# Fitting a helical minibinder to an acidic phosphatase surface

How can a small protein grip a surface where carboxylates lie among hydrophobic side chains? Burying nonpolar groups is generally favorable, but stripping water from a charge is costly. A site on the tyrosine specific protein phosphatases domain-containing protein from Thalassospira poses this problem.

Target sequence: MYIRAILPVTNGQKTGIIQMAVPGYDVDECGHLTMDFGRCQAALAELKRLHVRHYVCLTTLSEIGPEETGDIRDLVTRQGIKSHHLPIEDYAKPDGNFLSAWRKVSPQLQACLDAGDGVALQCLAGYGRSGTVAALLLIERGMAPDIAIETVKRISGESIESSVQLDFLLSRSAL

Starting minibinder, 76 residues: DRDEELIERYRSLARQIKQDPAVRRAYARDRDAFREQLEEVERLHEEGIISARAYRVLKRYLRFMKLKLIEYRRAQ

The predicted pose of the binder on its target:
């Protein structure tokens, strides 16, 4: 199970902002990444059932690797889901490069959520970076930063893993 | 040499977490255990004690052990 949280943006909705772990990957005895293709496919089929239209990959290429990142992207796009790669270093806050790309991506995600469809946010474990970006989306929808953090943490207590991620969110404007 | 010693240590720990419920329970009580270990691995790399390759492998083991423990807790 790779989906960690579903944060509805409308009361009673079964989809919304989805936090997830990297689907189907593990580490073998040689320290190499391996993928269980069936588990990855099952995770992506679940996203289809949840009406996910956008998949935001937050893992870095040094973390997962370019081939593995490409494999996920190919599987996601084969499902008809639009893929975005906006890497954030593990335990870090979004940087200037992230925020620059985010200006183009966030409106697409917000339109998707307004339509009642889902947005998947994938990091390694599905909590720290995914939770940070989930809270960011809620703030950009008008939620006060402290309330957005509380909302994400209430649904998944492991979300938003570092003080620098919390400080980033608390500094955001609710505009 | 130092690279392989640490790689084997973390490989062994990853195996124990996968196979031994008592090890999983011990680590499940400490939500921050792997954060401290990641910081130590980063320090060893910064100090030149381990190579860049070992650094990447050790971080990979630690991150995926965290993932496995989370899956274990949610299956409870």
């Amino acid at each position: 199970m790779y989906i960690r949280a579903i944060l509805p943006v409308t009361n009673g909705q079964k989809t919304g902002i989805i936090q997830m772990a990297v689907p189907g990957y593990d580490v073998d005895e040689c320290g190499h990444l391996t993928m269980d293709f069936g588990r990855c496919q099952a995770a992506l089929a679940e996203l289809k059932r949840l009406h996910v239209r956008h998949y935001v990959c937050l893992t870095t290429l040094s973390e997962i690797g370019p081939e593995e990142t490409g494999d996920i992207r190919d599987l996601v796009t084969r499902q008809g889901i639009k893929s975005h790669h906006l890497p954030i270093e593990d335990y870090a806050k979004p940087d200037g490069n992230f925020l620059s790309a985010w200006r183009k991506v966030s409106p697409q995600l917000q339109a998707c959520l307004d339509a009642g469809d889902g947005v998947a946010l994938q990091c390694l474990a599905g909590y720290g970076r995914s939770g940070t970006v989930a809270a960011l989306l809620l703030i950009e929808r008008g939620m006060a930063p402290d309330i957005a953090i509380e909302t994400v943490k209430r649904i998944s207590g492991e979300s938003i893993e570092s003080s620098v991620q919390l400080d980033f969110l608390l500094s955001r404007s609710a505009l | 040499d130092r690279d392989e010693e640490l790689i084997e240590r973390y490989r062994s720990l990853a195996r124990q977490i996968k196979q031994d419920p008592a090890v999983r329970r011990a680590y499940a009580r400490d939500r921050d255990a792997f954060r401290e270990q990641l910081e130590e691995v980063e320090r060893l790399h910064e100090e030149g004690i381990i190579s860049a390759r070992a650094y990447r492998v050790l971080k990979r083991y630690l991150r995926f052990m965290k993932l496995k423990l989370i899956e274990y807790r949610r299956a409870q």

Structures and outcomes are computed, not measured: each binding change reflects how a prediction rates that variant's interface. Every candidate makes replacements in the current lead, initially the starting binder, whose placement on the target is uncertain.

## Lys66Arg

Does a different cation at this helix 4 position matter?

Result: The replacement is predicted to be neutral. Arginine keeps the charge, and neither version docks reliably enough to compare contacts.

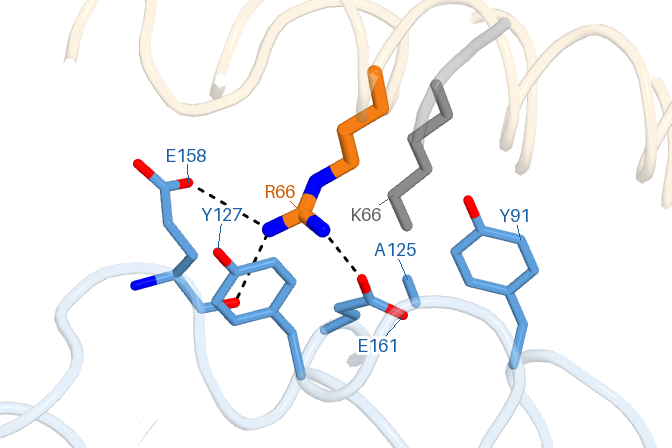
Lys66Arg (old side chain gray, new orange) with target residues in blue, including Tyr91 and Glu161. Dashes in these pictures mark polar contacts in a single prediction; a bond that most other predictions lack is treated as absent in the text.

## Arg63Lys/Ile70Val

What follows from two conservative trims in helix 4?

Result: The candidate ranks about the same. Position 63 stays positive, position 70 stays beta-branched, and the docking remains unresolved.

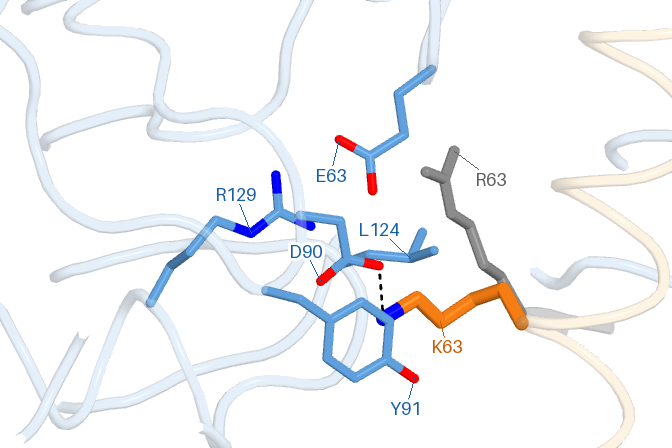
Arg63Lys with target Glu63, Asp90 and Leu124.

## Phe64Tyr/Arg73Lys

How does helix 4 fare with an added ring hydroxyl and a smaller cation?

Result: The pair is predicted to be tolerated, without gain. No dependable contacts emerge for either residue.

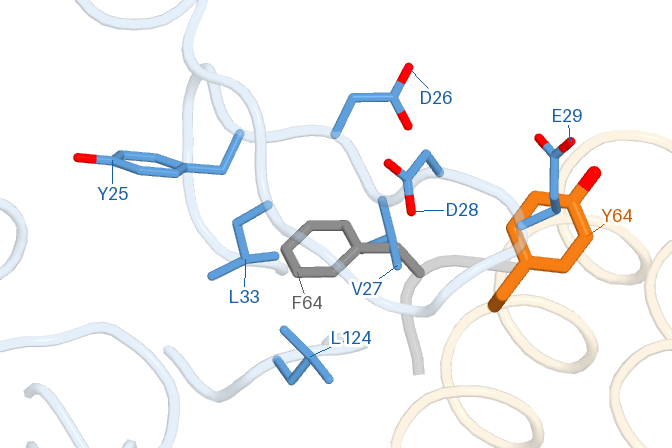
Phe64Tyr with target Val27, Asp28 and Glu29.

## Leu67Ile

What if a helix 4 side chain branches closer to the backbone?

Result: The ranking is essentially unchanged. Both isomers leave the binder's placement in doubt.

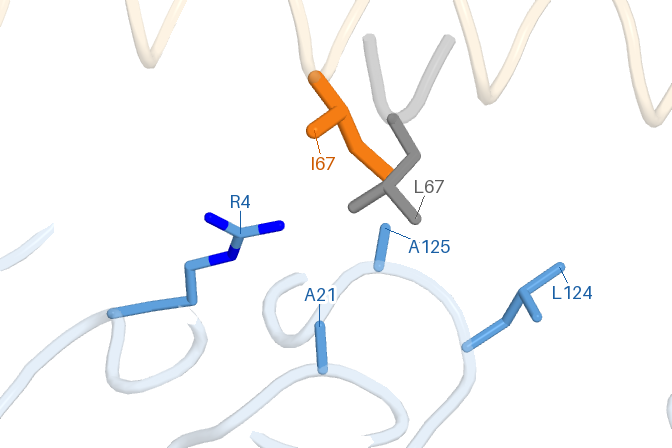
Leu67Ile with target Arg4, Leu124 and Ala125.

## Arg31Leu

What comes of trading a helix 3 charge for a hydrocarbon?

Result: The predicted effect is neutral. There is still no trustworthy interface to interpret.

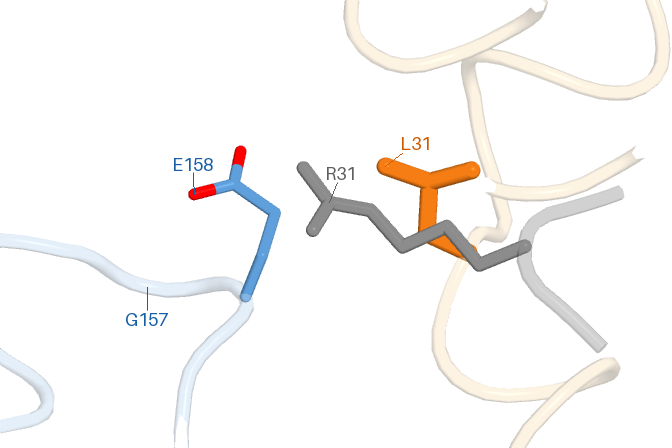
Arg31Leu with target Gly157 and Glu158.

## Ile70Arg

How does an extra positive charge on helix 4 play against this acidic site?

Result: This candidate ranks worse. Neither version has reliable contacts to explain why, but adding positive charge is evidently not enough.

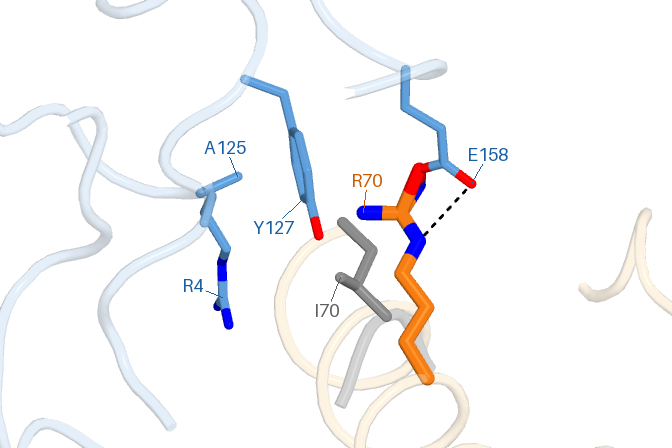
Ile70Arg with target Arg4, Tyr127 and Glu158.

## Arg74Tyr

Does an aromatic ring near the end of helix 4 change anything?

Result: Tyrosine ranks level with arginine. The binding geometry stays uncertain.

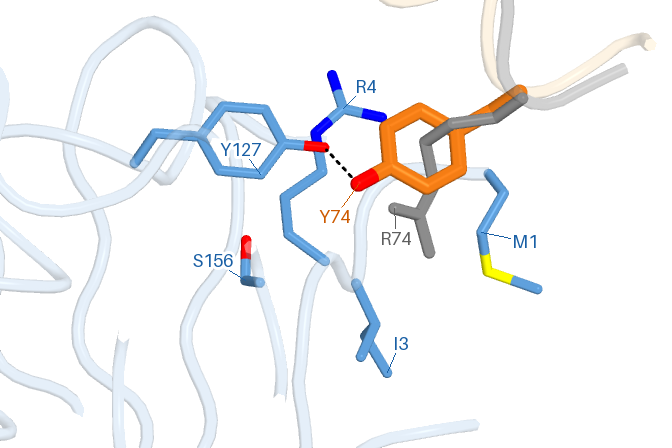
Arg74Tyr with target Ile3, Arg4 and Tyr127.

## Arg31His

What about a shorter, mostly uncharged polar residue on helix 3?

Result: Histidine is predicted to be neutral. Like leucine before it, it leaves the docking unsettled.

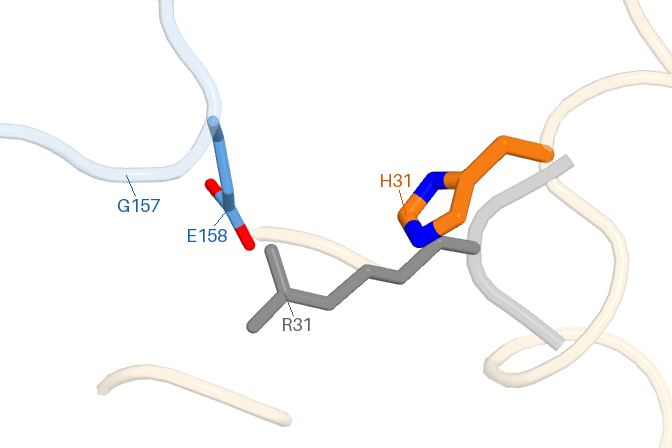
Arg31His with target Gly157 and Glu158.

## Phe64Met

How does a flexible thioether compare with a rigid ring on helix 4?

Result: The two rank about equally. The model now places the binder, with Met64 against target Val27, Glu29 and Gly31, but clearer placement brings no advantage, and Phe64 stays.

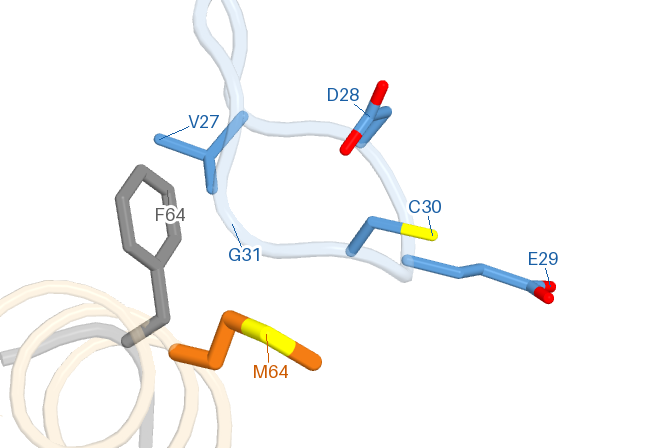
Phe64Met, with the old binder overlaid on the new pose, and target Val27, Glu29 and Gly31.

## Arg74Gln

What happens when an amide replaces a charge near the end of helix 4?

Result: Glutamine is predicted to be tolerated but no better. Its contacts cannot be assigned, and the starting design remains the current lead.

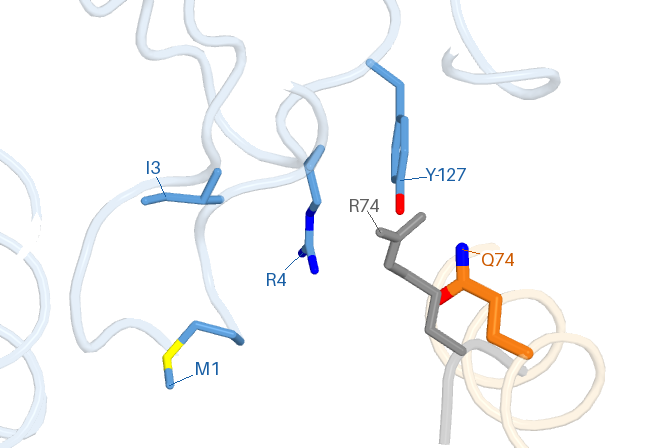
Arg74Gln with target Met1, Arg4 and Tyr127.

## Arg63Leu

What is the effect of a nonpolar side chain in place of this helix 4 cation?

Result: The candidate ranks better and becomes the current lead. The previously ill-defined complex resolves, with Leu63 resting against target Tyr25, Val27 and Leu124.

This hydrophobic patch probably suits leucine because covering it requires no burial of charge. That reading also fits the lack of gain from the earlier candidate carrying Lys63.

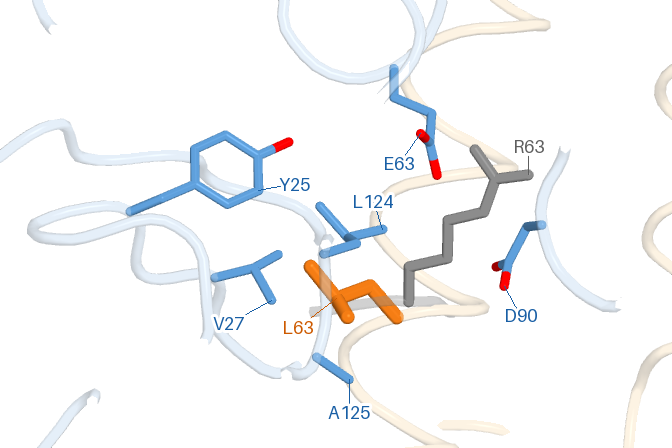
Arg63Leu with target Tyr25, Val27 and Leu124.

## Arg31Glu/Lys59Glu

How does the design respond to charge reversals on helices 3 and 4?

Result: Together they are predicted to be deleterious and are dropped. In the current lead, Arg31 hydrogen-bonds to the backbone of target Gly157, and Lys59 to target Ser62. The candidate docks differently: Glu31 finds no consistent partner, while Glu59 lies near target Glu63 and Asp90.

Repulsion between carboxylates and lost hydrogen bonds are plausible causes, though the two replacements cannot be judged separately.

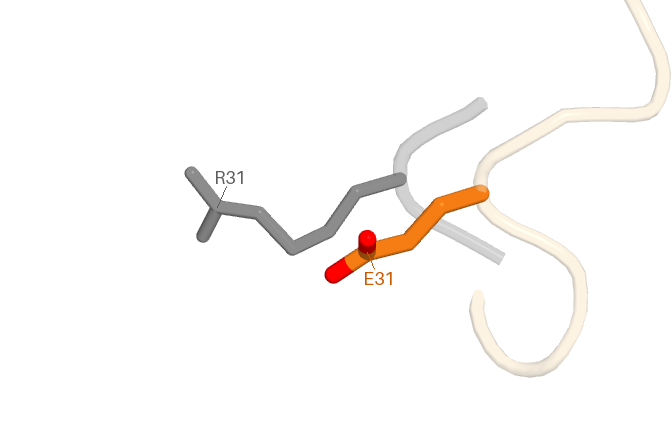
Arg31Glu, with the old binder overlaid on the new pose and no target residue near enough to draw.

## Ile70Leu

Does it matter which isomer occupies position 70 of helix 4?

Result: Leucine ranks far worse, so isoleucine stays. Ile70 lies against target Tyr127 and Glu158, whereas the Leu70 binder can no longer be placed reliably.

Shape may be the reason. In the starting background, arginine also ranks worse, while beta-branched valine is tolerated alongside Arg63Lys.

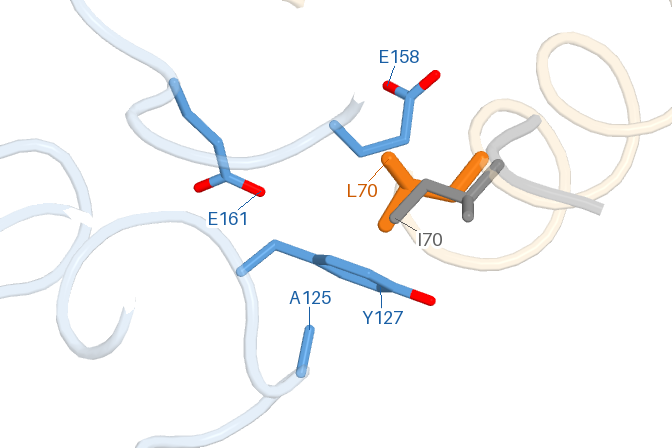
Ile70Leu with target Ala125, Tyr127 and Glu158.

## Leu38Tyr

What does a larger, aromatic side chain do on helix 3?

Result: Tyrosine is predicted to be advantageous and joins Leu63 in the current lead. Both old and new side chains touch target Asp90 and Tyr91, but a ring with a hydroxyl may better match this partly polar, partly aromatic surface.

Elsewhere, binder Tyr55 now touches target Glu63, Lys59 forms a salt bridge with that same residue, and binder Glu42 approaches the like charge of target Asp90. Binder Arg31, Asp32 and Ala33 lose their respective contacts with target Gly157, Ser162 and Tyr91. The gain may therefore reflect this wider rearrangement.

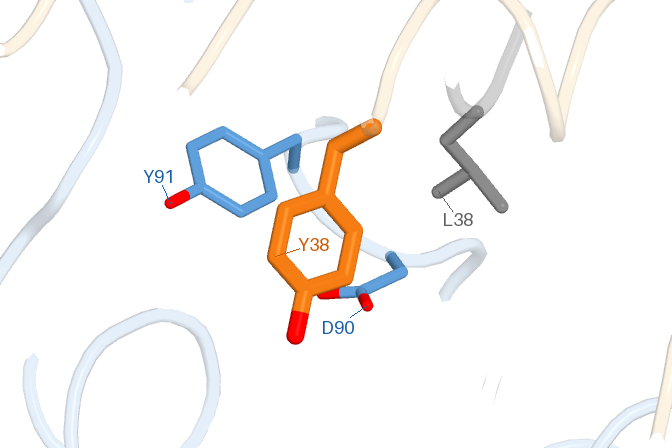
Leu38Tyr with target Asp90 and Tyr91.

## Arg60Ala

What if a long helix 4 side chain shrinks to a methyl group?

Result: The change is predicted to be neutral and is not carried forward. Alanine still meets target Val27 and Leu33, suggesting that this contact does not need arginine's charged tip. Binder Lys66 gains a hydrogen bond to target Tyr91, while Lys59 loses its packing against target Asp90.

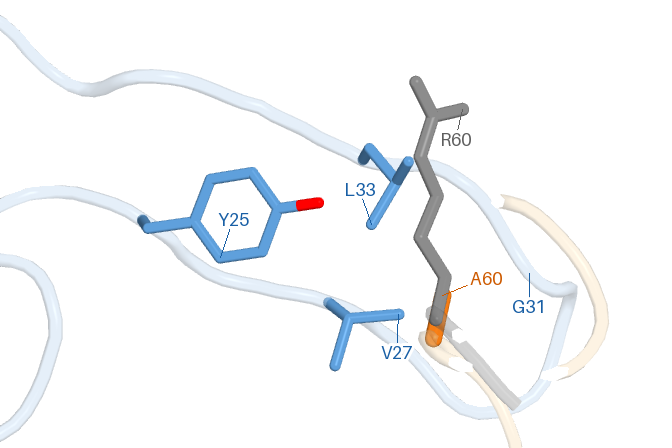
Arg60Ala with target Val27 and Leu33.

## Arg11Gln/Tyr61Val

How do an amide on helix 1 and a smaller hydrophobe on helix 4 fare together?

Result: The pair ranks far better, and both enter the current lead. Beforehand, Arg11 has no lasting target contact, while Tyr61 touches target Glu29, Cys30 and Gly31 and hydrogen-bonds to the Cys30 backbone. Now Gln11 bonds to that backbone, and both it and Val61 touch Cys30. Packing against target Glu29 passes from binder Lys18 to Ala14.

The smaller valine may let helix 1 settle against this stretch of target, but neither replacement is tested alone, so the credit belongs to the pair.

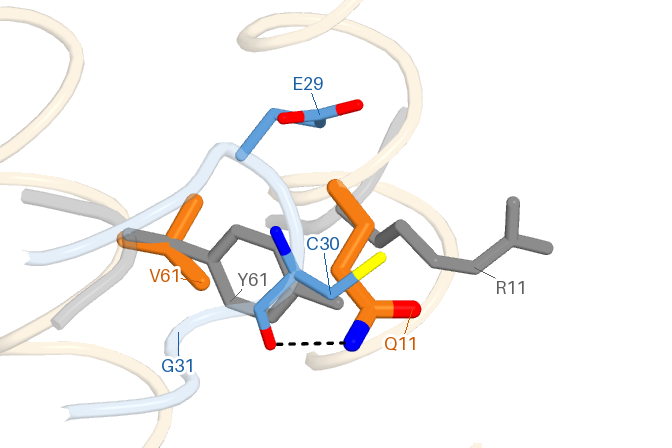
Arg11Gln/Tyr61Val with target Glu29, Cys30 and Gly31.

## What this target wants from a binder

The best design overall carries Arg11Gln/Leu38Tyr/Tyr61Val/Arg63Leu. It ranks far better than the start and has a confidently predicted interface.

Final sequence: DRDEELIERYQSLARQIKQDPAVRRAYARDRDAFREQYEEVERLHEEGIISARAYRVLKRVLLFMKLKLIEYRRAQ

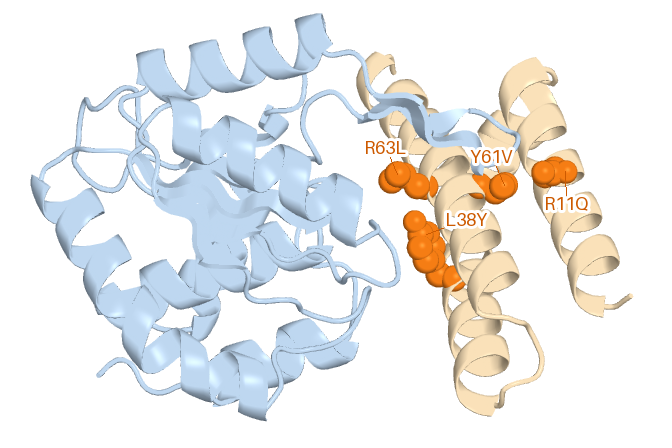
The final complex, target pale blue and binder pale orange, with side chains that differ from the start as orange spheres.

The predictions favor a nonpolar center on binder helix 4. Leu63 covers target Val27, Leu124 and Ala125, and Phe64 lies along target Val27 to Glu29. Ile70, whose beta-branching seems to matter, meets target Tyr127 and Glu158. On the flanks, they favor aromatic Tyr38 against target Asp90 and Tyr91, and hydrogen-bonding Gln11 paired with compact Val61 at target Cys30.

Around this center, binder cations form modelled salt bridges with the target's acids: Lys18 with Glu29, Lys59 with Asp90, Lys66 with Glu161, and Arg31 and Arg73 with Glu158. Their individual worth is not established, nor is the cost of binder Glu42 remaining near target Asp90.

The predictions disfavor a cation at binder position 63, leucine or arginine at 70, and glutamates at 31 and 59 together. Overall, they favor well-fitted nonpolar side chains over the hydrophobic patch, with positive charge placed where it can reach a carboxylate.